The target was 30S ribosomal protein S17 from Katanobacteria.

Target sequence: MEKKTIKGKVVSTKMKNTAVLEIAIERRHPVYGKRYTKYTRIKAENLIKAKLGDMVLAVETRPLSRSKRHLITKII

Starting nanobody, numbered sequentially along the chain: EVQLVESGGGLVQPGGSLRLSCAASGRDFDPLVSGWYRQAPGKGRELVAGISYDGDNKGYADSVKGRFTISRDNAKNTLYLQMNSLRPEDTAVYYCAFRALVGGSSTWPYEKYWGQGTLVTVSS

Here is the predicted structure of the unmutated complex.
Amino acid sequence: MEKKTIKGKVVSTKMKNTAVLEIAIERRHPVYGKRYTKYTRIKAENLIKAKLGDMVLAVETRPLSRSKRHLITKII
Amino acid sequence: EVQLVESGGGLVQPGGSLRLSCAASGRDFDPLVSGWYRQAPGKGRELVAGISYDGDNKGYADSVKGRFTISRDNAKNTLYLQMNSLRPEDTAVYYCAFRALVGGSSTWPYEKYWGQGTLVTVSS
Repeated sequence: MEKKTIKGKVVSTKMKNTAVLEIAIERRHPVYGKRYTKYTRIKAENLIKAKLGDMVLAVETRPLSRSKRHLITKII
Repeated sequence: EVQLVESGGGLVQPGGSLRLSCAASGRDFDPLVSGWYRQAPGKGRELVAGISYDGDNKGYADSVKGRFTISRDNAKNTLYLQMNSLRPEDTAVYYCAFRALVGGSSTWPYEKYWGQGTLVTVSS
């Protein structure tokens, strides 16, 4: 099964079995057209024990809770 | 439906070894991440070890690092936990769990699909 994967950096592991990932999203300026990067944060289930600062791959899945909709699948 | 069958538990002396197995089967089953959990009497269930689908990334609880090794055989859909240098505090019911995508299902893909558990007792 193909799943859309995202790449992010682990910025917090304080929650049990959960990491906060920082995701870079490329945007285009609506007036000038120049590309820029926006960062956003998501919560992901961290069963493979990725550590603070790791770059990881995650997939979007159906929500377990209001705020947790991703699963870390690999550490890069 | 994903079905998980654990085996390999038993009674072992301190310092001994056991190898746990967990065979998974099911239609439209796409395992992404898998892990072993344990639950000692009177305690909550804790994550012991996790492994990525390709086996390249493994994580362990601090209490088991250096003693336990998680592995998987994707051709057999089987998860393993090699437990060495066992201690009395490792006594627990051990559960395998798969985080999997199930096609066409309303079930969360990384909802825990649990086995029934296998008891490990470490005692003299």

All structures and changes in binding described here were computed, not measured.

Our model estimated that I51M/N57Y diminished binding relative to the starting nanobody, the first baseline. In CDR2, I51 had only grazed target I48, while N57 had rested against target K74 and I75 and hydrogen-bonded to the I75 backbone. The variant could not be placed reliably, but a bulky tyrosine may have been unable to keep that bond.

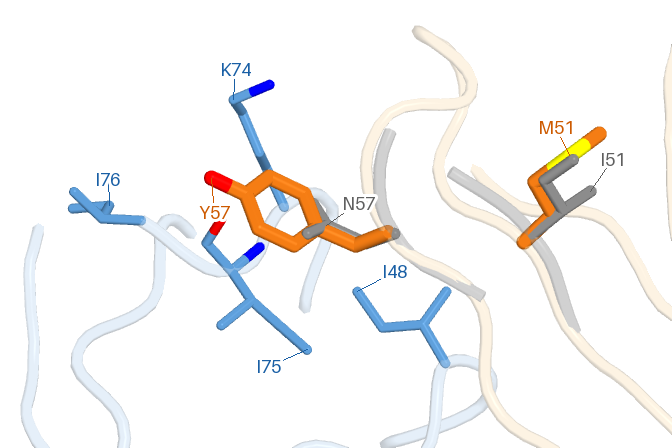
I51M/N57Y laid onto the baseline pose near target I48, K74 and I75, with old side chains gray, new ones orange and target residues blue. Throughout, dashed lines are the polar contacts of just the one model drawn; a bond that most other predictions lack is treated as absent in the text.

Between the baseline and G50R/Y110D, the better predicted binder was the baseline. G50 in CDR2 had brushed target L47 and I48, and Y110 in CDR3 had lain against target T61, L64 and L71. No dependable pose emerged, though putting charges beside these largely nonpolar residues was a plausible cost.

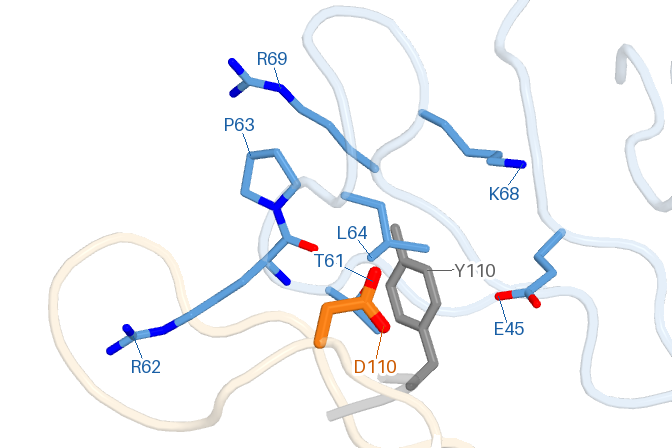
Y110D laid onto the baseline pose near target E45, T61 and L64.

Scoring D30A/S106T suggested poorer binding. D30 in CDR1 had made marginal contact with target M1, and S106 in CDR3 had no lasting partner. With the variant's placement uncertain, the contacts did not explain the loss.

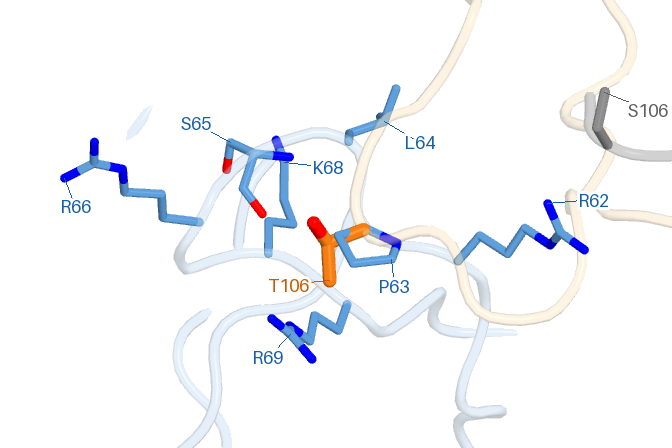
S106T laid onto the baseline pose near target R62, L64 and R66.

The S52M/N57S variant was predicted to associate less readily than the baseline. Binder S52 had sat at the edge of target I48 and T73. The new pose was unresolved, but methionine may have crowded that spot, or the shorter serine at 57 may have fallen short of the target I75 backbone.

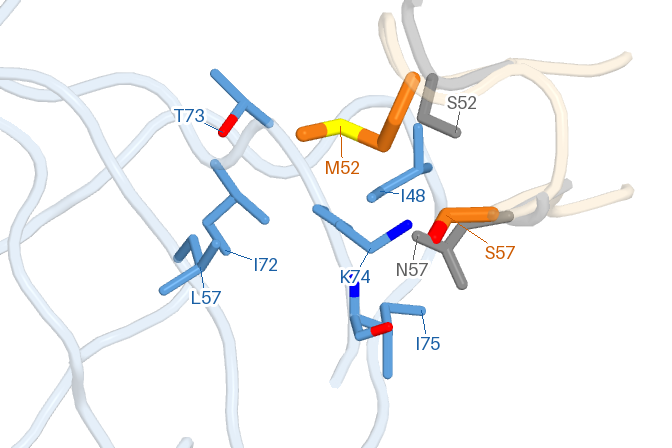
S52M/N57S laid onto the baseline pose near target I48, T73 and I75.

The model estimated that D30W/D56Q weakened binding. D56 in CDR2 had formed a salt bridge with target K74, which neutral glutamine cannot reproduce. Tryptophan also added bulk near target M1, and without a trustworthy pose neither effect could be confirmed.

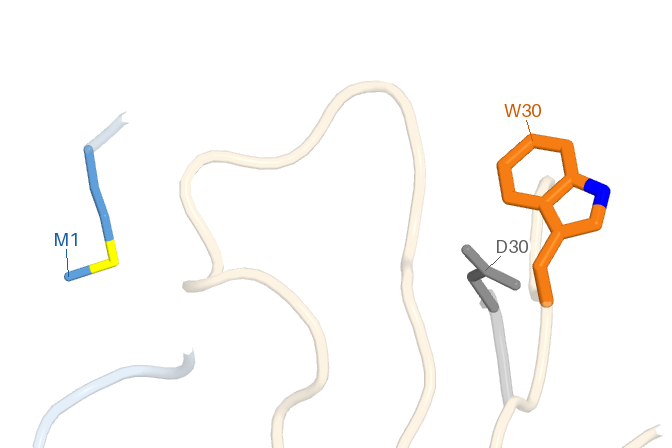
D30W beside target M1.

Of the baseline and N57P/S106G, the baseline was expected to bind better. The variant had no reliable placement. Proline lacks the amide with which binder N57 could bond to the target I75 backbone, and it restricts loop shape, while glycine at 106 may have loosened CDR3.

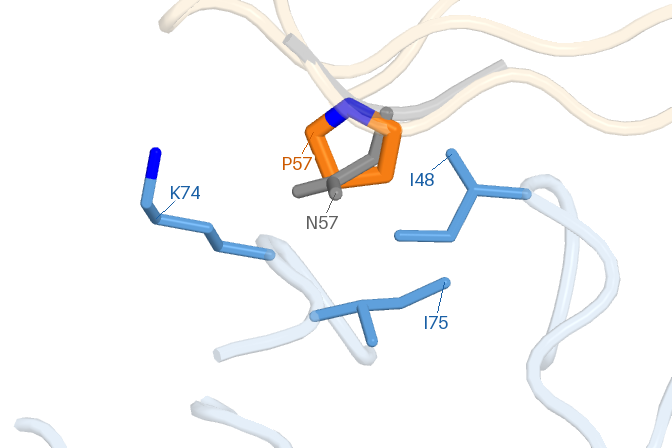
N57P laid onto the baseline pose near target I48, K74 and I75.

Calculations on D30W/E111M pointed to poorer binding and gave no clear pose. Binder D30 had only skimmed target M1, and E111 in CDR3 had no steady contact at this stage. The contacts offered little explanation, although removing acidic residues may have reduced attraction to this basic target.

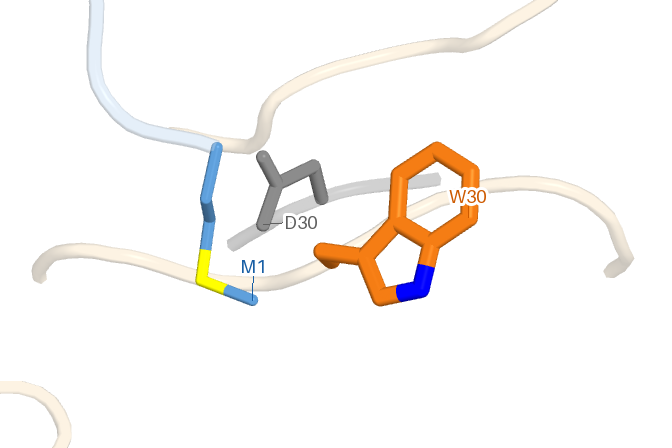
D30W shown with target M1.

The N57F/K58W variant was modelled as associating less readily than the baseline. Phenylalanine has no side-chain group to hydrogen-bond with the target I75 backbone, and tryptophan added another ring where binder K58 had just reached target I48. Where the rings settled was uncertain, but the result fit a preference for asparagine at 57.

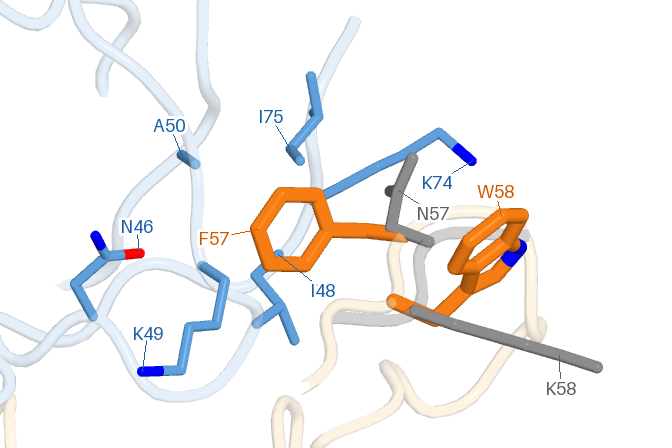
N57F/K58W laid onto the baseline pose near target I48, K74 and I75.

By the model's estimate, G50N/Y53W reduced binding. Binder G50 had lain just within reach of target L47 and I48, whereas Y53, also in CDR2, had no regular partner. The variant yielded no convincing pose, so limited room at position 50 was only a possible cause.

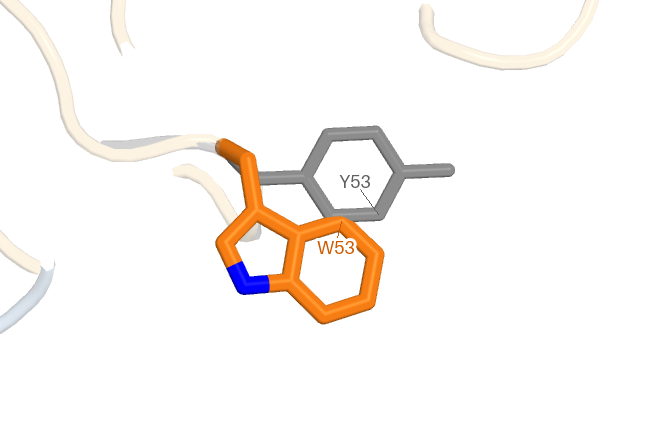
Y53W laid onto the baseline pose, with no target residue close enough to draw.

Comparing V33Y/Y110Q with the baseline, the prediction favored the baseline. V33 in CDR1 had nestled against target L47, L71 and T73, and binder Y110 had shared target L71. The new arrangement was unclear. Tyrosine may have been too large at 33, or glutamine too polar at 110.

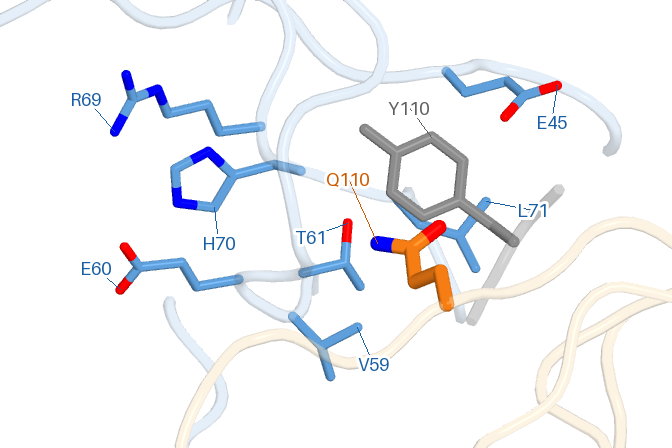
Y110Q laid onto the baseline pose near target V59, T61 and L71.

Scoring G103R/Y110V predicted far better binding, and this variant became the baseline. CDR3 position 103 had no steady contact before or after. V110 kept target T61 but gave up the tyrosine's contacts with L64 and L71. Elsewhere, binder N57 gained target I48, and framework L47 lost target K49. A compact nonpolar residue at 110 may have let the binder seat better than tyrosine, aspartate or glutamine did, but its effect was not separated from that of R103.

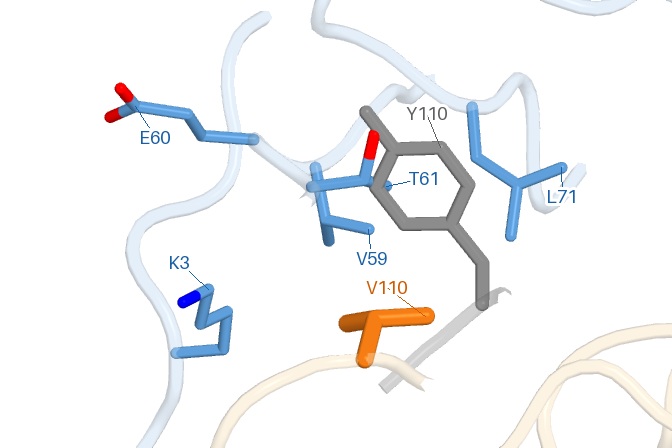
Y110V near target V59, T61 and L71, with the old binder laid onto the new pose.

The R99H/P109E variant was predicted to associate more readily than the baseline, and replaced it. In CDR3, H99 kept the contact with target L71 but lost the arginine's salt bridge to target E45. Binder P109 had grazed target K3, while E109 had no settled partner. Binder W108 gained target M1, and L32 and V33 lost target T73. These contacts did not readily explain the gain, though the salt bridge from 99 appeared dispensable.

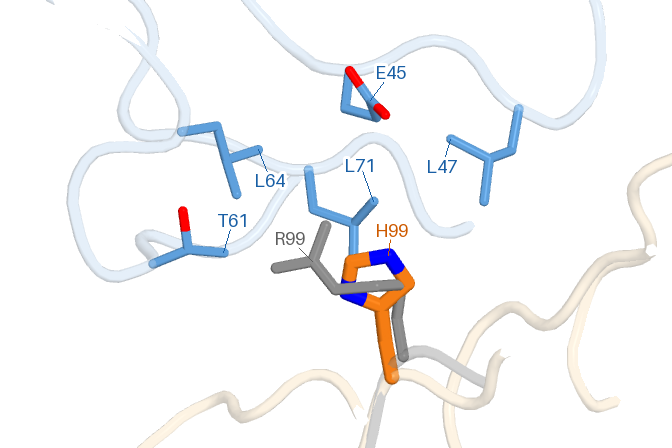
R99H among target E45, L47, L64 and L71.

Our model estimated that L32R/E109G diminished binding. CDR1 position 32 only brushed target V59 with either side chain, and 109 remained without a steady contact. Binder L101, W108 and V110 lost contacts with target K3, M1 and V59, respectively, while gains included a backbone hydrogen bond between V110 and target R62. This mixed exchange left the cause unclear.

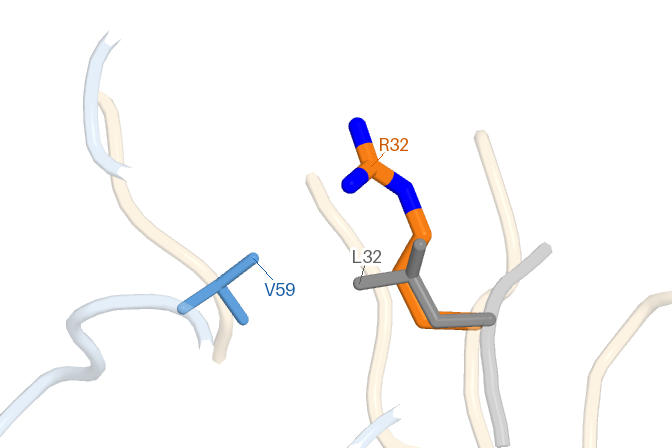
L32R beside target V59.

Of the baseline and H99S/L101N, the better computed binder was the baseline. Binder H99 had leaned on target L71, and L101 on target K3, but their replacements hardly reached those partners. Small polar side chains probably left this part of CDR3 loosely fitted, despite a new contact between binder E111 and target R62.

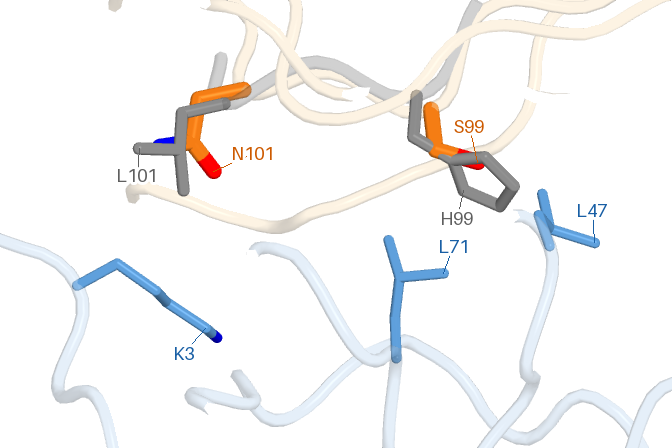
H99S/L101N near target K3, L47 and L71.

Modelling G59Y/E111Q suggested far poorer binding. G59 in CDR2 had lightly met target L47, I48 and K49, and tyrosine pressed against the latter two. Binder Q111 stayed against target R62 but lost the salt bridge that E111 made in this baseline. Lost charge pairing or strain around 59 may have outweighed the added contacts, which included a hydrogen bond from binder H99 to target E45.

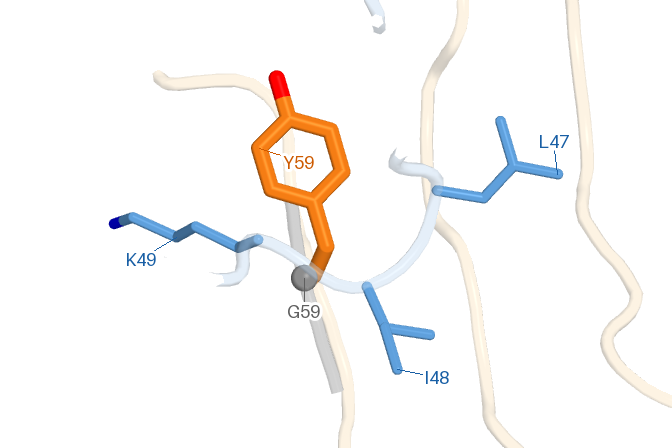
G59Y beside target L47, I48 and K49.

The D54Y/N57V variant was expected to associate far less readily than the baseline. D54 in CDR2 had formed a salt bridge with target K74, and N57 had touched target I48 and I75 while bonding to the I75 backbone. No firm pose was found, but neither new side chain could supply those polar interactions, a likely reason for the large drop.

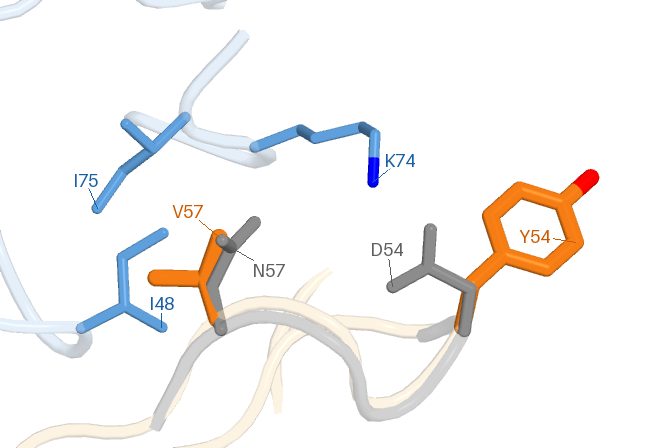
D54Y/N57V laid onto the baseline pose near target I48, K74 and I75.

The model estimated that G50A/G59N lowered binding. Binder A50 sat against target L47, while N59 bonded to that residue's backbone and contacted target I48 and K49. However, framework L47 lost target N17 and L47, binder V33 traded target L71 for I48 and T73, and binder K65 approached the like-charged target K49. Filling the space beside the glycines may have shifted the surrounding interface unfavorably.

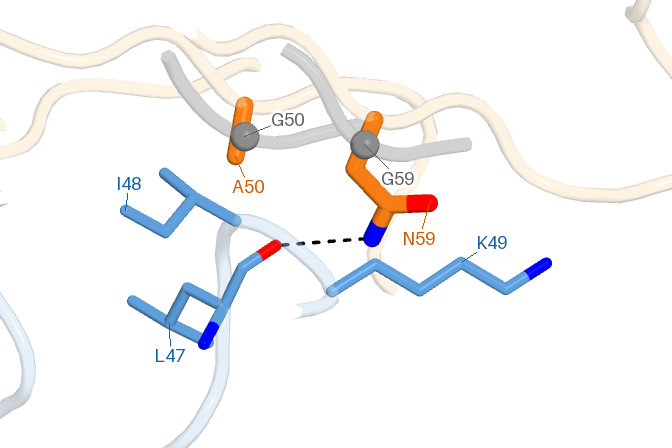
G50A/G59N beside target L47, I48 and K49.

Between the baseline and A100V/W108S, the better predicted binder was the variant, which was carried forward. CDR3 position 100 had no stable contact in either form. Binder W108 had lain against target M1 and bonded to its backbone, whereas S108 only skimmed target M1 and K3. Meanwhile, binder H99 gained a hydrogen bond to target E45 and contact with L64, and V33 regained target T73. Shedding the large ring, or reshaping the loop with valine, may have let CDR3 settle closer.

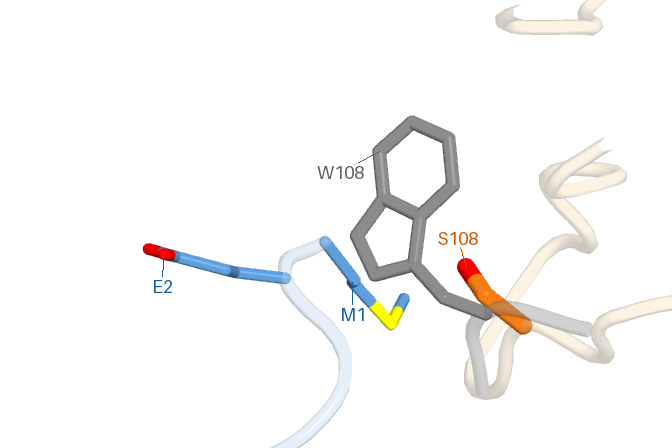
W108S near target M1 and E2.

Scoring D54G/G59W predicted far poorer binding, so the baseline stood. Glycine at 54 abolished the salt bridge to target K74, while W59 made fuller contact with target I48 and K49. Both the missing charge and the bulk at 59 echoed earlier large losses, though neither was tested alone.

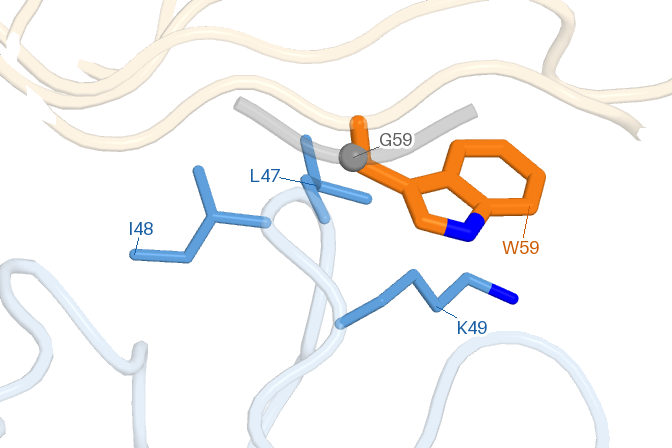
G59W beside target L47, I48 and K49.

The best design overall carried R99H/A100V/G103R/W108S/P109E/Y110V and was predicted to bind far better than the start, with a confidently modelled interface.

Final sequence: EVQLVESGGGLVQPGGSLRLSCAASGRDFDPLVSGWYRQAPGKGRELVAGISYDGDNKGYADSVKGRFTISRDNAKNTLYLQMNSLRPEDTAVYYCAFHVLVRGSSTSEVEKYWGQGTLVTVSS

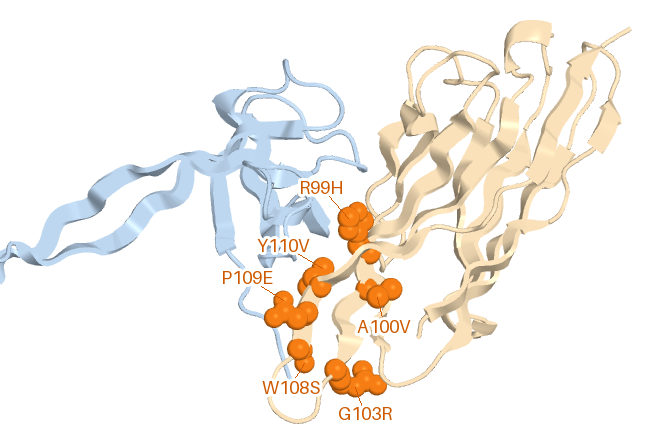
The final complex, with the target pale blue, the binder pale orange and the substituted side chains as orange spheres.

For this target, the predictions favored keeping CDR1 and CDR2 intact. In the final model, acidic D54 and D56 paired with target K74, and the N57 amide bonded to the target I75 backbone. Nonpolar binder L32, V33 and L47 covered the patch around target L47 and L71, and framework R45 added a backbone hydrogen bond to target K16.

In CDR3, the predictions favored moderately sized contact residues and complementary charges. Binder H99 bonded to target E45 and lay against L64 and L71. V110 fitted against target V59 and T61, with a backbone bond to R62. Binder E109 and K112 formed salt bridges with target K3 and E45, respectively, and E109 and E111 both rested on target R62.

Because substitutions came in pairs, preferences at single positions remained inferences. The predictions argued against removing the binder's acids at 54, 56 or 111, replacing N57, enlarging G50 or G59, putting aspartate or glutamine at 110, or making 99 and 101 both small and polar. Extra contact alone was a poor guide, since every larger residue at 59 touched more of the target, yet each belonged to a variant predicted to bind worse.